User: The target is thioredoxin from Paenibacillus.

Target sequence: MKLPEWTEQELLRRPAVLSLDEHKEGPRYVLLVTPLCGTCQAARRMLEIVAVMDPGLRLGLADINLCRELAGAWRIESVPCLVETRGGRVLRKRYRMEGVPALREWISAGGSP

Starting minibinder: DDEPVEAAEKLRELFREDRPSMTREELREFLEAVRYLMRVFRRRSSSREALRRFERLFRRFEREIREALEA

Backbone model:
Amino acid sequence: MKLPEWTEQELLRRPAVLSLDEHKEGPRYVLLVTPLCGTCQAARRMLEIVAVMDPGLRLGLADINLCRELAGAWRIESVPCLVETRGGRVLRKRYRMEGVPALREWISAGGSP
Amino acid sequence: DDEPVEAAEKLRELFREDRPSMTREELREFLEAVRYLMRVFRRRSSSREALRRFERLFRRFEREIREALEA
Repeated sequence: MKLPEWTEQELLRRPAVLSLDEHKEGPRYVLLVTPLCGTCQAARRMLEIVAVMDPGLRLGLADINLCRELAGAWRIESVPCLVETRGGRVLRKRYRMEGVPALREWISAGGSP
Repeated sequence: DDEPVEAAEKLRELFREDRPSMTREELREFLEAVRYLMRVFRRRSSSREALRRFERLFRRFEREIREALEA
């Protein structure tokens, strides 16, 4: 049940043309974290609960220390940061998790095809 | 074997794995998340039998978390 870890290369990939599958599946949600970060662990736990409730969501984790280009390109200011992304581009960012209900509401407000 | 029962088992595994590192505030947040999940699954359920099984499991799980919070 652990969230997958995504690489910087996977997250920054911009296909020349977005596939029909990519469009229909909706965006990906990646939680950017660092090791030994207590608030990051609380955020990860909240997101794992969301994954249990809504298993069709495309959720994952990434260590910002392994994502130096992405941190600059996506203008990541702090961790934890939940990023809604599609085709290598940032759609929305969230720094305050505020609990599972708020997190699910934020995700559902975005995820339109 | 249905979706809510599987969800309960996954959350129990997450709780037990993370419990040693959780603060009191994180335990309260986890308990509220479990209660929220119960409300969501109640709205999704169309089978009274599945709902009864699910609620028994979640009440026991909820008690386990409350006991950890009160310890």

All structures and binding outcomes here come from computational prediction, not measurement.

The first trial mutates the binder's second helix: F30E, Y36F and L37F. Phe30 rests on target Arg45 and Ile49, Leu37 on Met53, and Tyr36 on Met53, Val100, Pro101 and Arg104, hydrogen-bonding to the last. Is the variant or the starting design predicted to bind more strongly?

Model: The starting design, by far. Phe37 gains target Ile49 and Val52, but Glu30 only grazes its neighbors and Phe36 loses Arg104. Placing a charge beside greasy Ile49 and removing a bonding hydroxyl may both hurt.

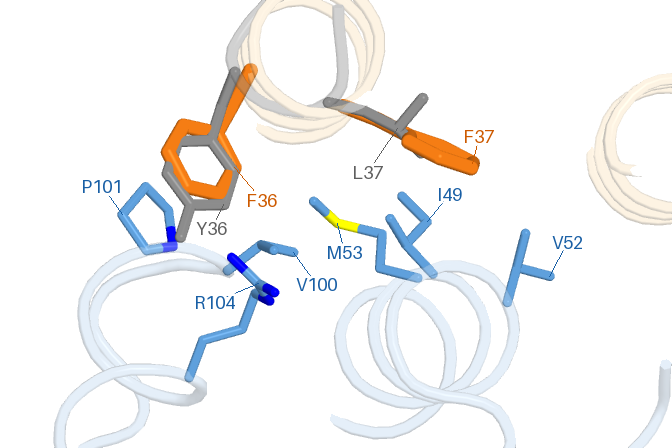
Y36F and L37F near target Met53 and Arg104, with old side chains gray, new ones orange and target residues blue. Throughout, dashed lines are the polar contacts of just the one model drawn; some don't hold up in repeat predictions, and the text doesn't count them.

User: Do D18Y, E32Y and R44Q reduce predicted binding? Binder Asp18, in helix 1, pairs with target Arg44 and Arg45. In helix 2, Glu32 has no steady partner, while the binder's Arg44 bonds to target Met53's backbone and Asp54, close to positive Arg104.

Model: No, they increase it, and this variant becomes the incumbent. The pose shifts. Tyr18 hydrogen-bonds to target Arg44 and Glu48 and lies against Arg45. Tyr32 covers Met53, Val100 and Pro101 and bonds to Arg104, while Gln44 disengages. Added aromatic packing and less charge repulsion could both contribute.

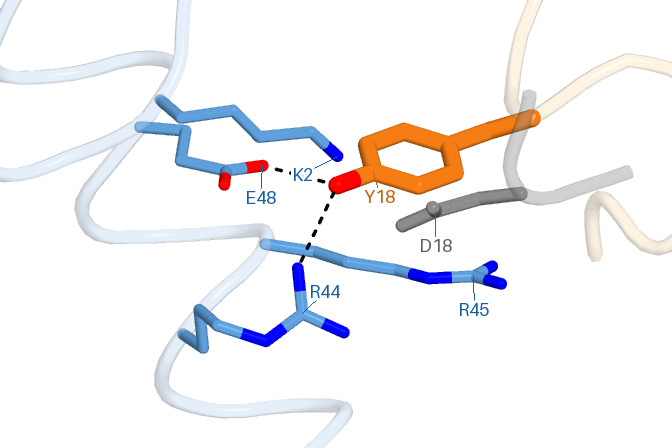
D18Y beside target Arg44, Arg45 and Glu48.

User: Should Y18D, T23S and R53E keep, gain or lose binding? Binder Tyr18 engages target Arg44, Arg45 and Glu48; loop Thr23 and helix 3's Arg53 lack steady contacts.

Model: They are expected to lose a great deal. Asp18 pairs with target Arg45, but the Arg44 and Glu48 bonds disappear. Losing tyrosine's reach is the likeliest cause, though the other mutations may matter.

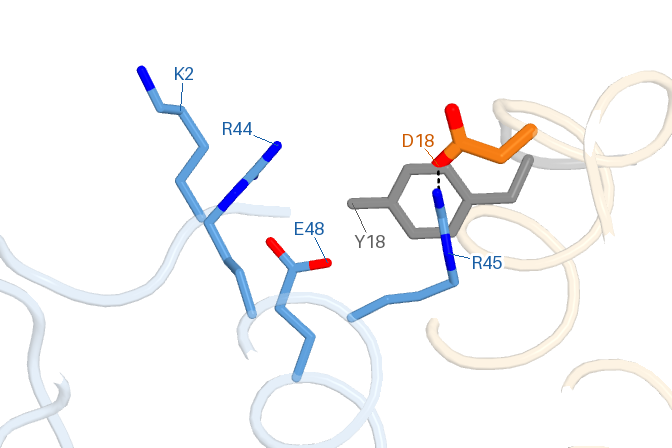
Y18D beside target Arg44, Arg45 and Glu48.

User: Are L11A, E17D and E26F a downgrade? In helix 1, Leu11 contacts target Ile49 and Val52, and Glu17 pairs with Lys2. Helix 2's Glu26 pairs with Arg45.

Model: Yes, a severe predicted downgrade, with no reliable binding arrangement. Alanine offers less hydrophobic surface, aspartate has shorter reach and phenylalanine cannot form a salt bridge, so any could be responsible.

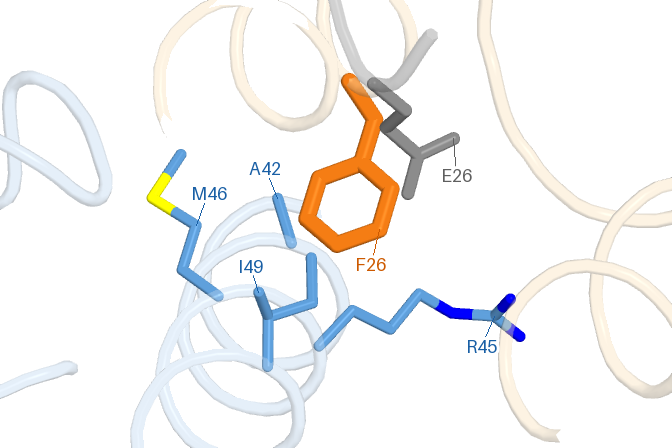
E26F near target Arg45 and Ile49.

User: How do Y18P, E29R and Y32T rank against the incumbent? Both tyrosines pack and hydrogen-bond as before, and helix 2's Glu29 touches target Gly99 and Val100, bonding to the latter's backbone.

Model: The incumbent is predicted to be far stronger, and the variant's placement is uncertain. Two rings vanish, proline may distort helix 1, and arginine cannot accept a backbone hydrogen bond with its side chain.

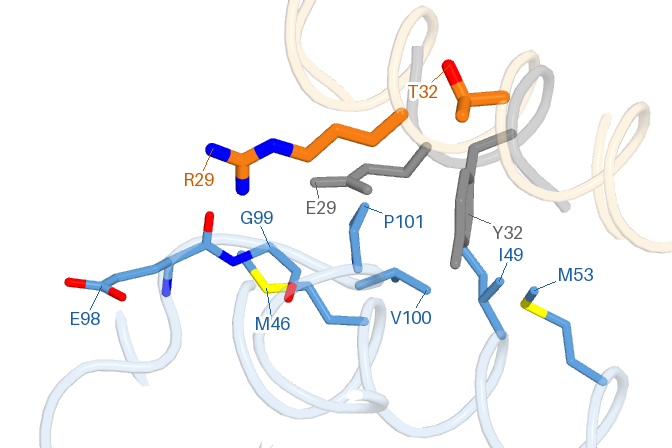
E29R and Y32T near target Gly99, Val100 and Pro101, overlaid on the incumbent's pose.

User: Do K10R, Y32H and Y36V reduce binding? Helix 1's Lys10 lies against target Met1 and Val52; Tyr32 and Tyr36 both contact Met53 and bond to Arg104.

Model: Yes, sharply, in the prediction. Arg10 keeps its contacts, but His32 touches only target Pro101 and Val36 only Met53. The smaller side chains apparently cannot cover the patch and reach Arg104.

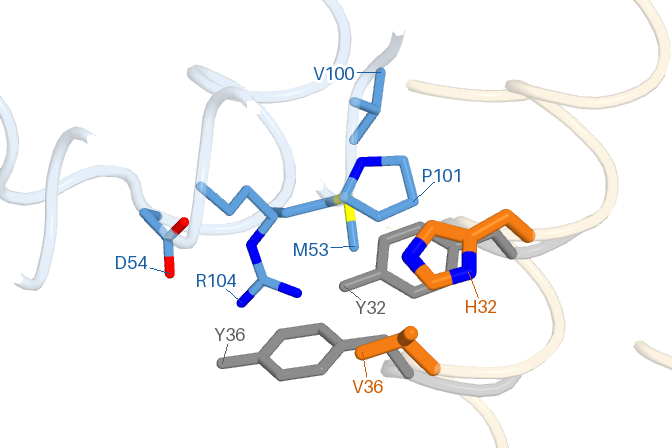
Y32H and Y36V near target Met53, Pro101 and Arg104.

User: What is expected from Y18W, E29H and Y32Q? The old residues hydrogen-bond to target Arg44 and Glu48, the Val100 backbone, and Arg104, respectively.

Model: A likely loss of binding. The pose shifts: Trp18 packs against target Arg45, Glu48 and Ile49, His29 brushes Glu98, and Gln32 retains only Pro101. Extra bulk seems not to compensate for the missing hydrogen bonds.

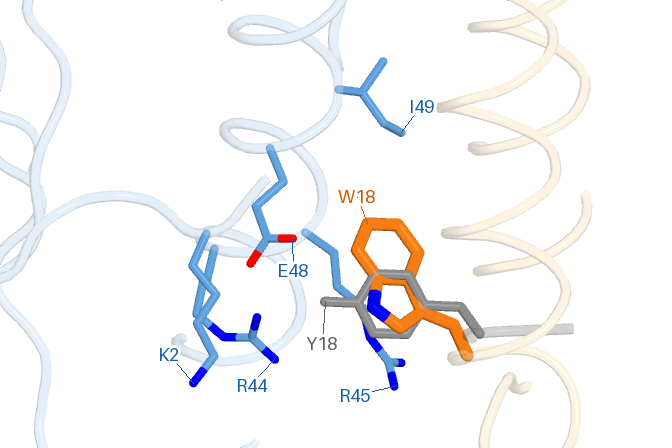
Y18W near target Arg45, Glu48 and Ile49.

User: Would F30Y, Y32E and Y36P be a step down? Phe30 touches target Ile49, and the tyrosines share Met53 and Arg104.

Model: Yes, a large predicted one, with no dependable pose. Both rings over target Met53 are gone, and proline probably disrupts helix 2.

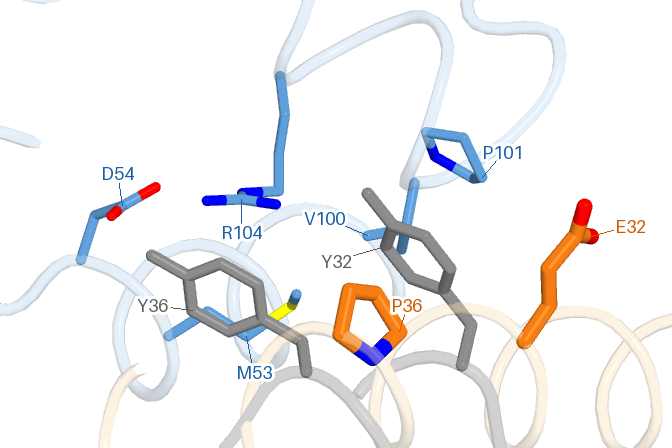
Y32E and Y36P near target Met53 and Arg104, overlaid on the incumbent's pose.

User: Rank A7Y, Y32I and Y36F against the incumbent. Helix 1's Ala7 grazes target Val52, while both tyrosines bond to Arg104.

Model: The incumbent appears much stronger, and the variant finds no convincing position. Ile32 and Phe36 remain hydrophobic but lack hydroxyls for target Arg104; Tyr7 might also crowd Val52.

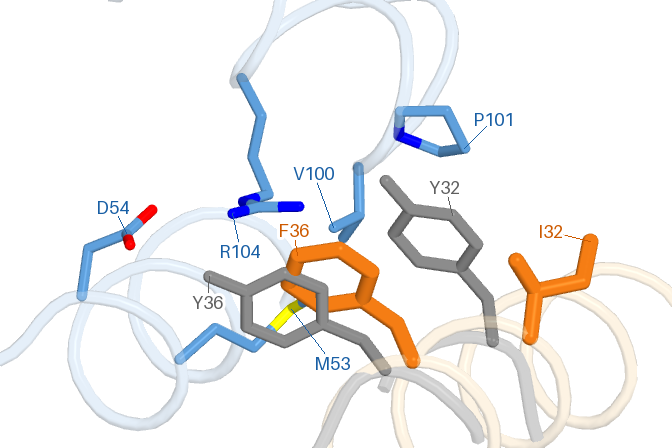
Y32I and Y36F near target Met53 and Arg104, overlaid on the incumbent's pose.

User: Do S21D, E26Y and Y36D weaken binding? Loop Ser21 hydrogen-bonds to target Arg45, Glu26 pairs with it, and Tyr36 contacts Met53 and Arg104.

Model: Yes, predicted binding falls. Yet Asp21 and Asp36 form salt bridges with target Arg45 and Arg104, and Tyr26 packs against Arg45 and Ile49. Binder Glu17 loses target Lys2, but the contacts do not clearly explain the decline.

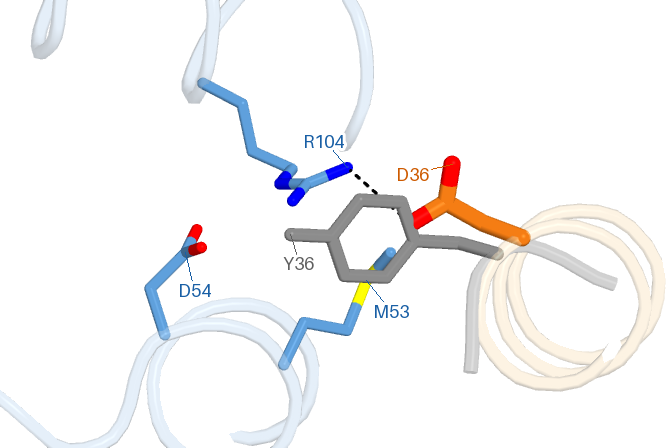
Y36D near target Met53 and Arg104.

User: Will E13A, E26Q and E29K keep, gain or lose binding? Helix 1's Glu13 has no steady partner, Glu26 pairs with target Arg45, and Glu29 bonds to Val100's backbone.

Model: They are likely to lose heavily, and no trustworthy pose emerges. Removing three acids and adding lysine probably suits this arginine-bearing surface poorly.

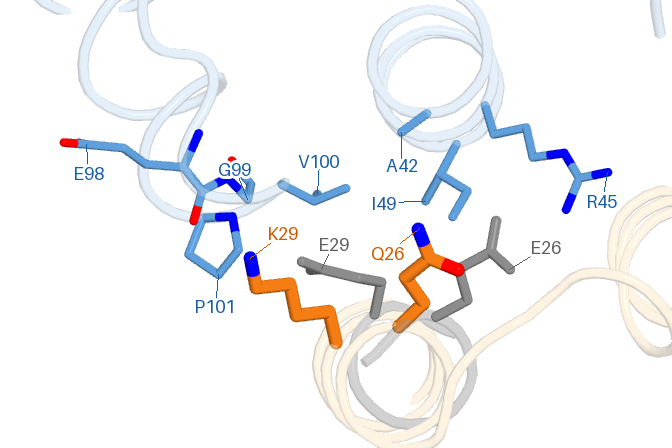
E26Q and E29K near target Arg45 and Val100, overlaid on the incumbent's pose.

User: Are A33L, Y36E and L37F a downgrade? In helix 2, Ala33 touches target Met53, Tyr36 contacts Met53 and Arg104, and Leu37 skims Val52 and Met53.

Model: Yes, a major predicted downgrade, leaving the docking unresolved. Two larger residues may crowd target Met53 while glutamate replaces its aromatic cover with charge.

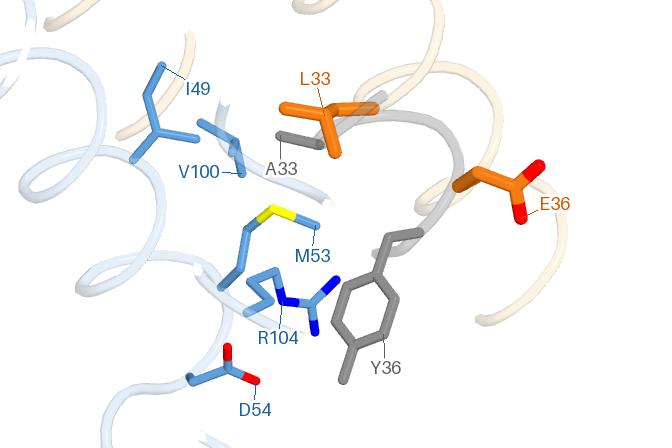
A33L and Y36E near target Met53 and Arg104.

User: Which is stronger, the incumbent or S21W, E29T and Y32V? Ser21 bonds to target Arg45, Glu29 to Val100's backbone, and Tyr32 to Arg104.

Model: The prediction heavily favors the incumbent and cannot place the variant reliably. All three bonds are at risk, and threonine and valine, branched near the backbone, may weaken helix 2.

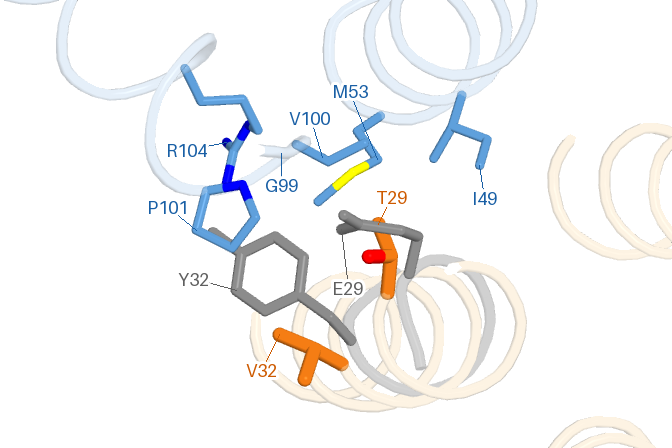
E29T and Y32V near target Val100 and Arg104, overlaid on the incumbent's pose.

User: Do E29Y, Y32E and S45R reduce binding? Glu29 and Tyr32 meet the target around Val100; loop Ser45 has no steady contact.

Model: Yes, the predicted drop is steep, without a settled pose. Acid and ring effectively trade places, suggesting that their exact positions matter.

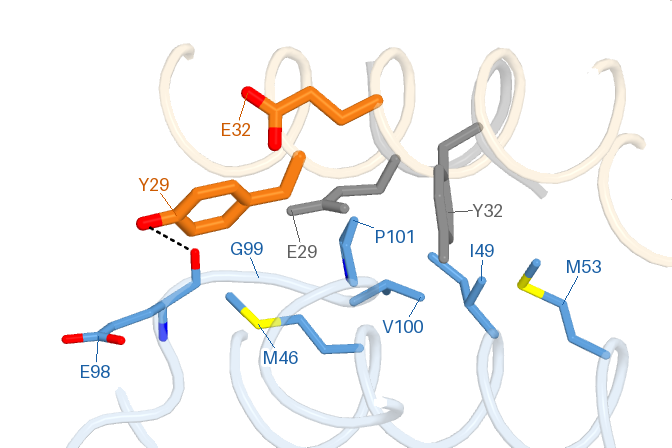
E29Y and Y32E near target Gly99, Val100 and Pro101.

User: What is the outlook for L11W, E29L and Y32V? Leu11 sits against target Ile49 and Val52, with Glu29 and Tyr32 around Val100.

Model: A large expected loss, with no credible docking. Tryptophan may be too big, and neither leucine nor valine has a side chain that can hydrogen-bond.

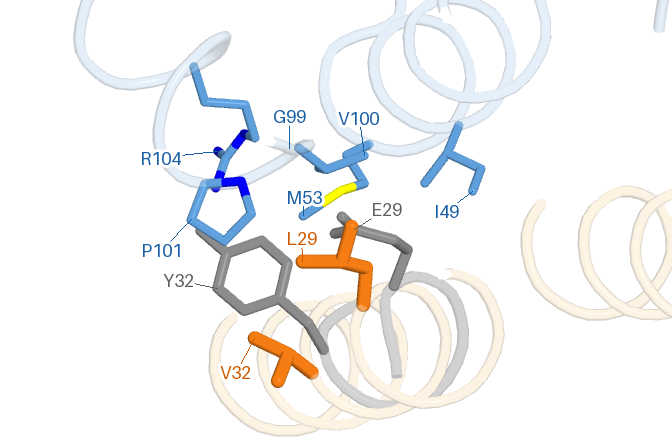
E29L and Y32V near target Val100 and Pro101, overlaid on the incumbent's pose.

User: Should K10E, E17Y and S21N count as a downgrade? Lys10 touches target Met1 and Val52, Glu17 pairs with Lys2, and Ser21 bonds to Arg45.

Model: Yes, a large one, as modelled. Glu10 keeps only target Val52, Tyr17 and Asn21 lack steady partners, and binder Tyr18 loses its bond to target Arg44. These peripheral losses plausibly add up.

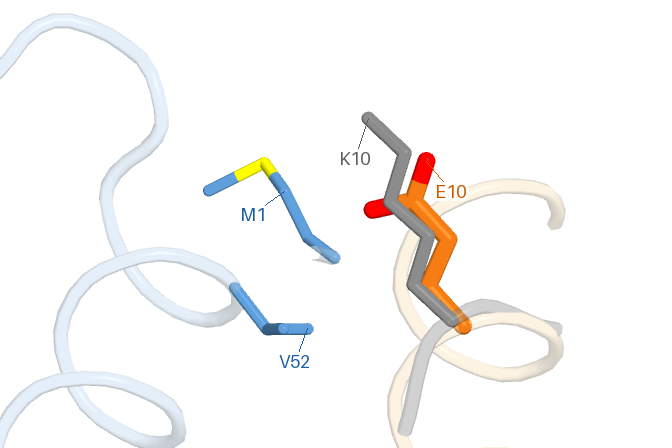
K10E near target Met1 and Val52.

User: How do A7S, E17D and F30N compare with the incumbent? Ala7 brushes target Val52, Glu17 pairs with Lys2, and Phe30 rests on Ile49.

Model: The incumbent is predicted to bind far more strongly, and the variant's position is unclear. Polar asparagine probably covers target Ile49 poorly, and aspartate may fall short of Lys2.

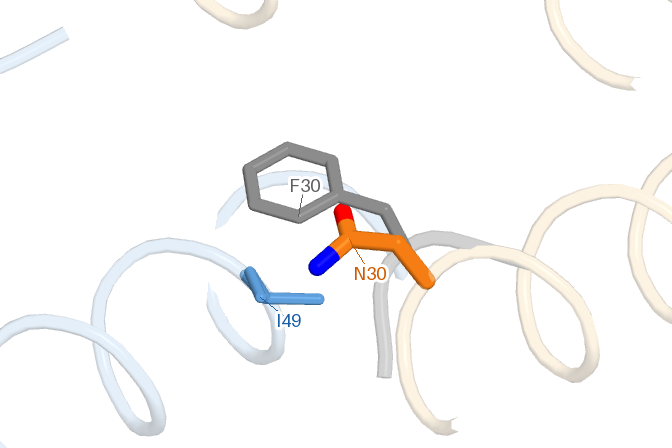
F30N near target Ile49, overlaid on the incumbent's pose.

User: Do E3M, E25A and E29D reduce binding? Glu3 in helix 1 and Glu25 in helix 2 lack steady contacts; Glu29 touches target Gly99 and bonds to Val100's backbone.

Model: No, predicted binding increases, making this the incumbent. Met3 reaches target Pro55, Asp29 preserves glutamate's contacts, and Ala25 stays unengaged. The new hydrophobic contact or a shorter, less mobile acid may help, but neither is tested alone.

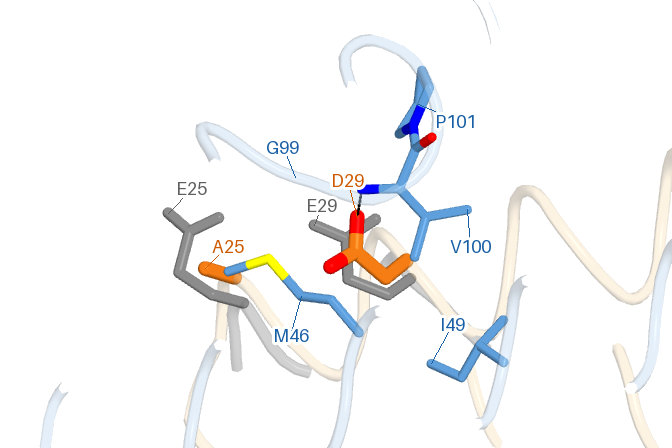
E29D and E25A near target Gly99, Val100 and Pro101.

User: Are A7L, L14F and E17Q expected to keep, gain or lose binding? In helix 1, Ala7 now packs against target Val52, Leu14 against Glu48, and Glu17 pairs with Lys2.

Model: They are likely to lose substantially. Leu7 keeps target Val52 and Phe14 meets Met1 and Arg45, but Gln17 releases Lys2. Binder Lys10 and Leu11 also lose contacts, suggesting that added bulk unseats the helix.

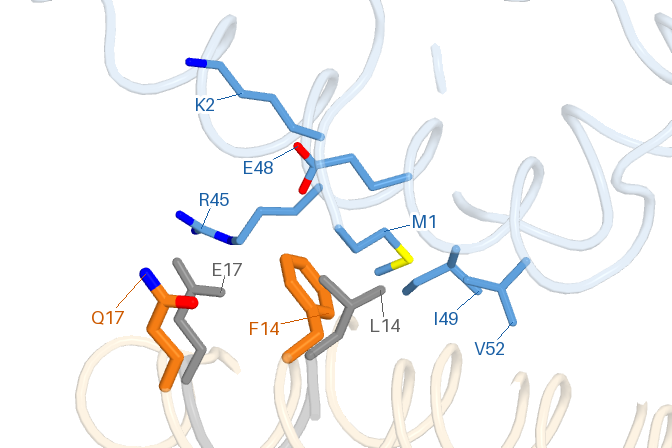
L14F and E17Q near target Met1, Lys2, Arg45 and Glu48.

User: Which design comes out best, and what does this target want?

Model: The best predicted design carries D18Y, E32Y and R44Q together with E3M, E25A and E29D.

Final sequence: DDMPVEAAEKLRELFREYRPSMTRAELRDFLYAVRYLMRVFRRQSSSREALRRFERLFRRFEREIREALEA

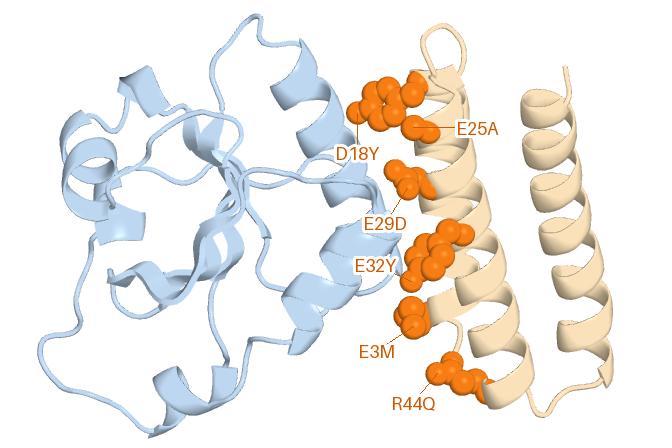
The final complex, target pale blue and binder pale orange, with side chains that differ from the start as orange spheres.

Since mutations come in groups, individual roles are inferred. The predictions favor binder tyrosines that both pack and hydrogen-bond: Tyr18 at target Arg44, Arg45 and Glu48, and Tyr32 and Tyr36 at Met53 and Arg104. They favor hydrophobic Leu11 and Phe30 against target Ile49, small Ala7 and Ala33 beside Val52 and Met53, and possibly Met3 at Pro55.

Around that core, they favor binder Glu17 for target Lys2, Ser21 and Glu26 for Arg45, and an acid at position 29 for Val100's backbone. They disfavor replacing those tyrosines, stripping those acids, putting proline in the helices, or enlarging residues that already fit closely.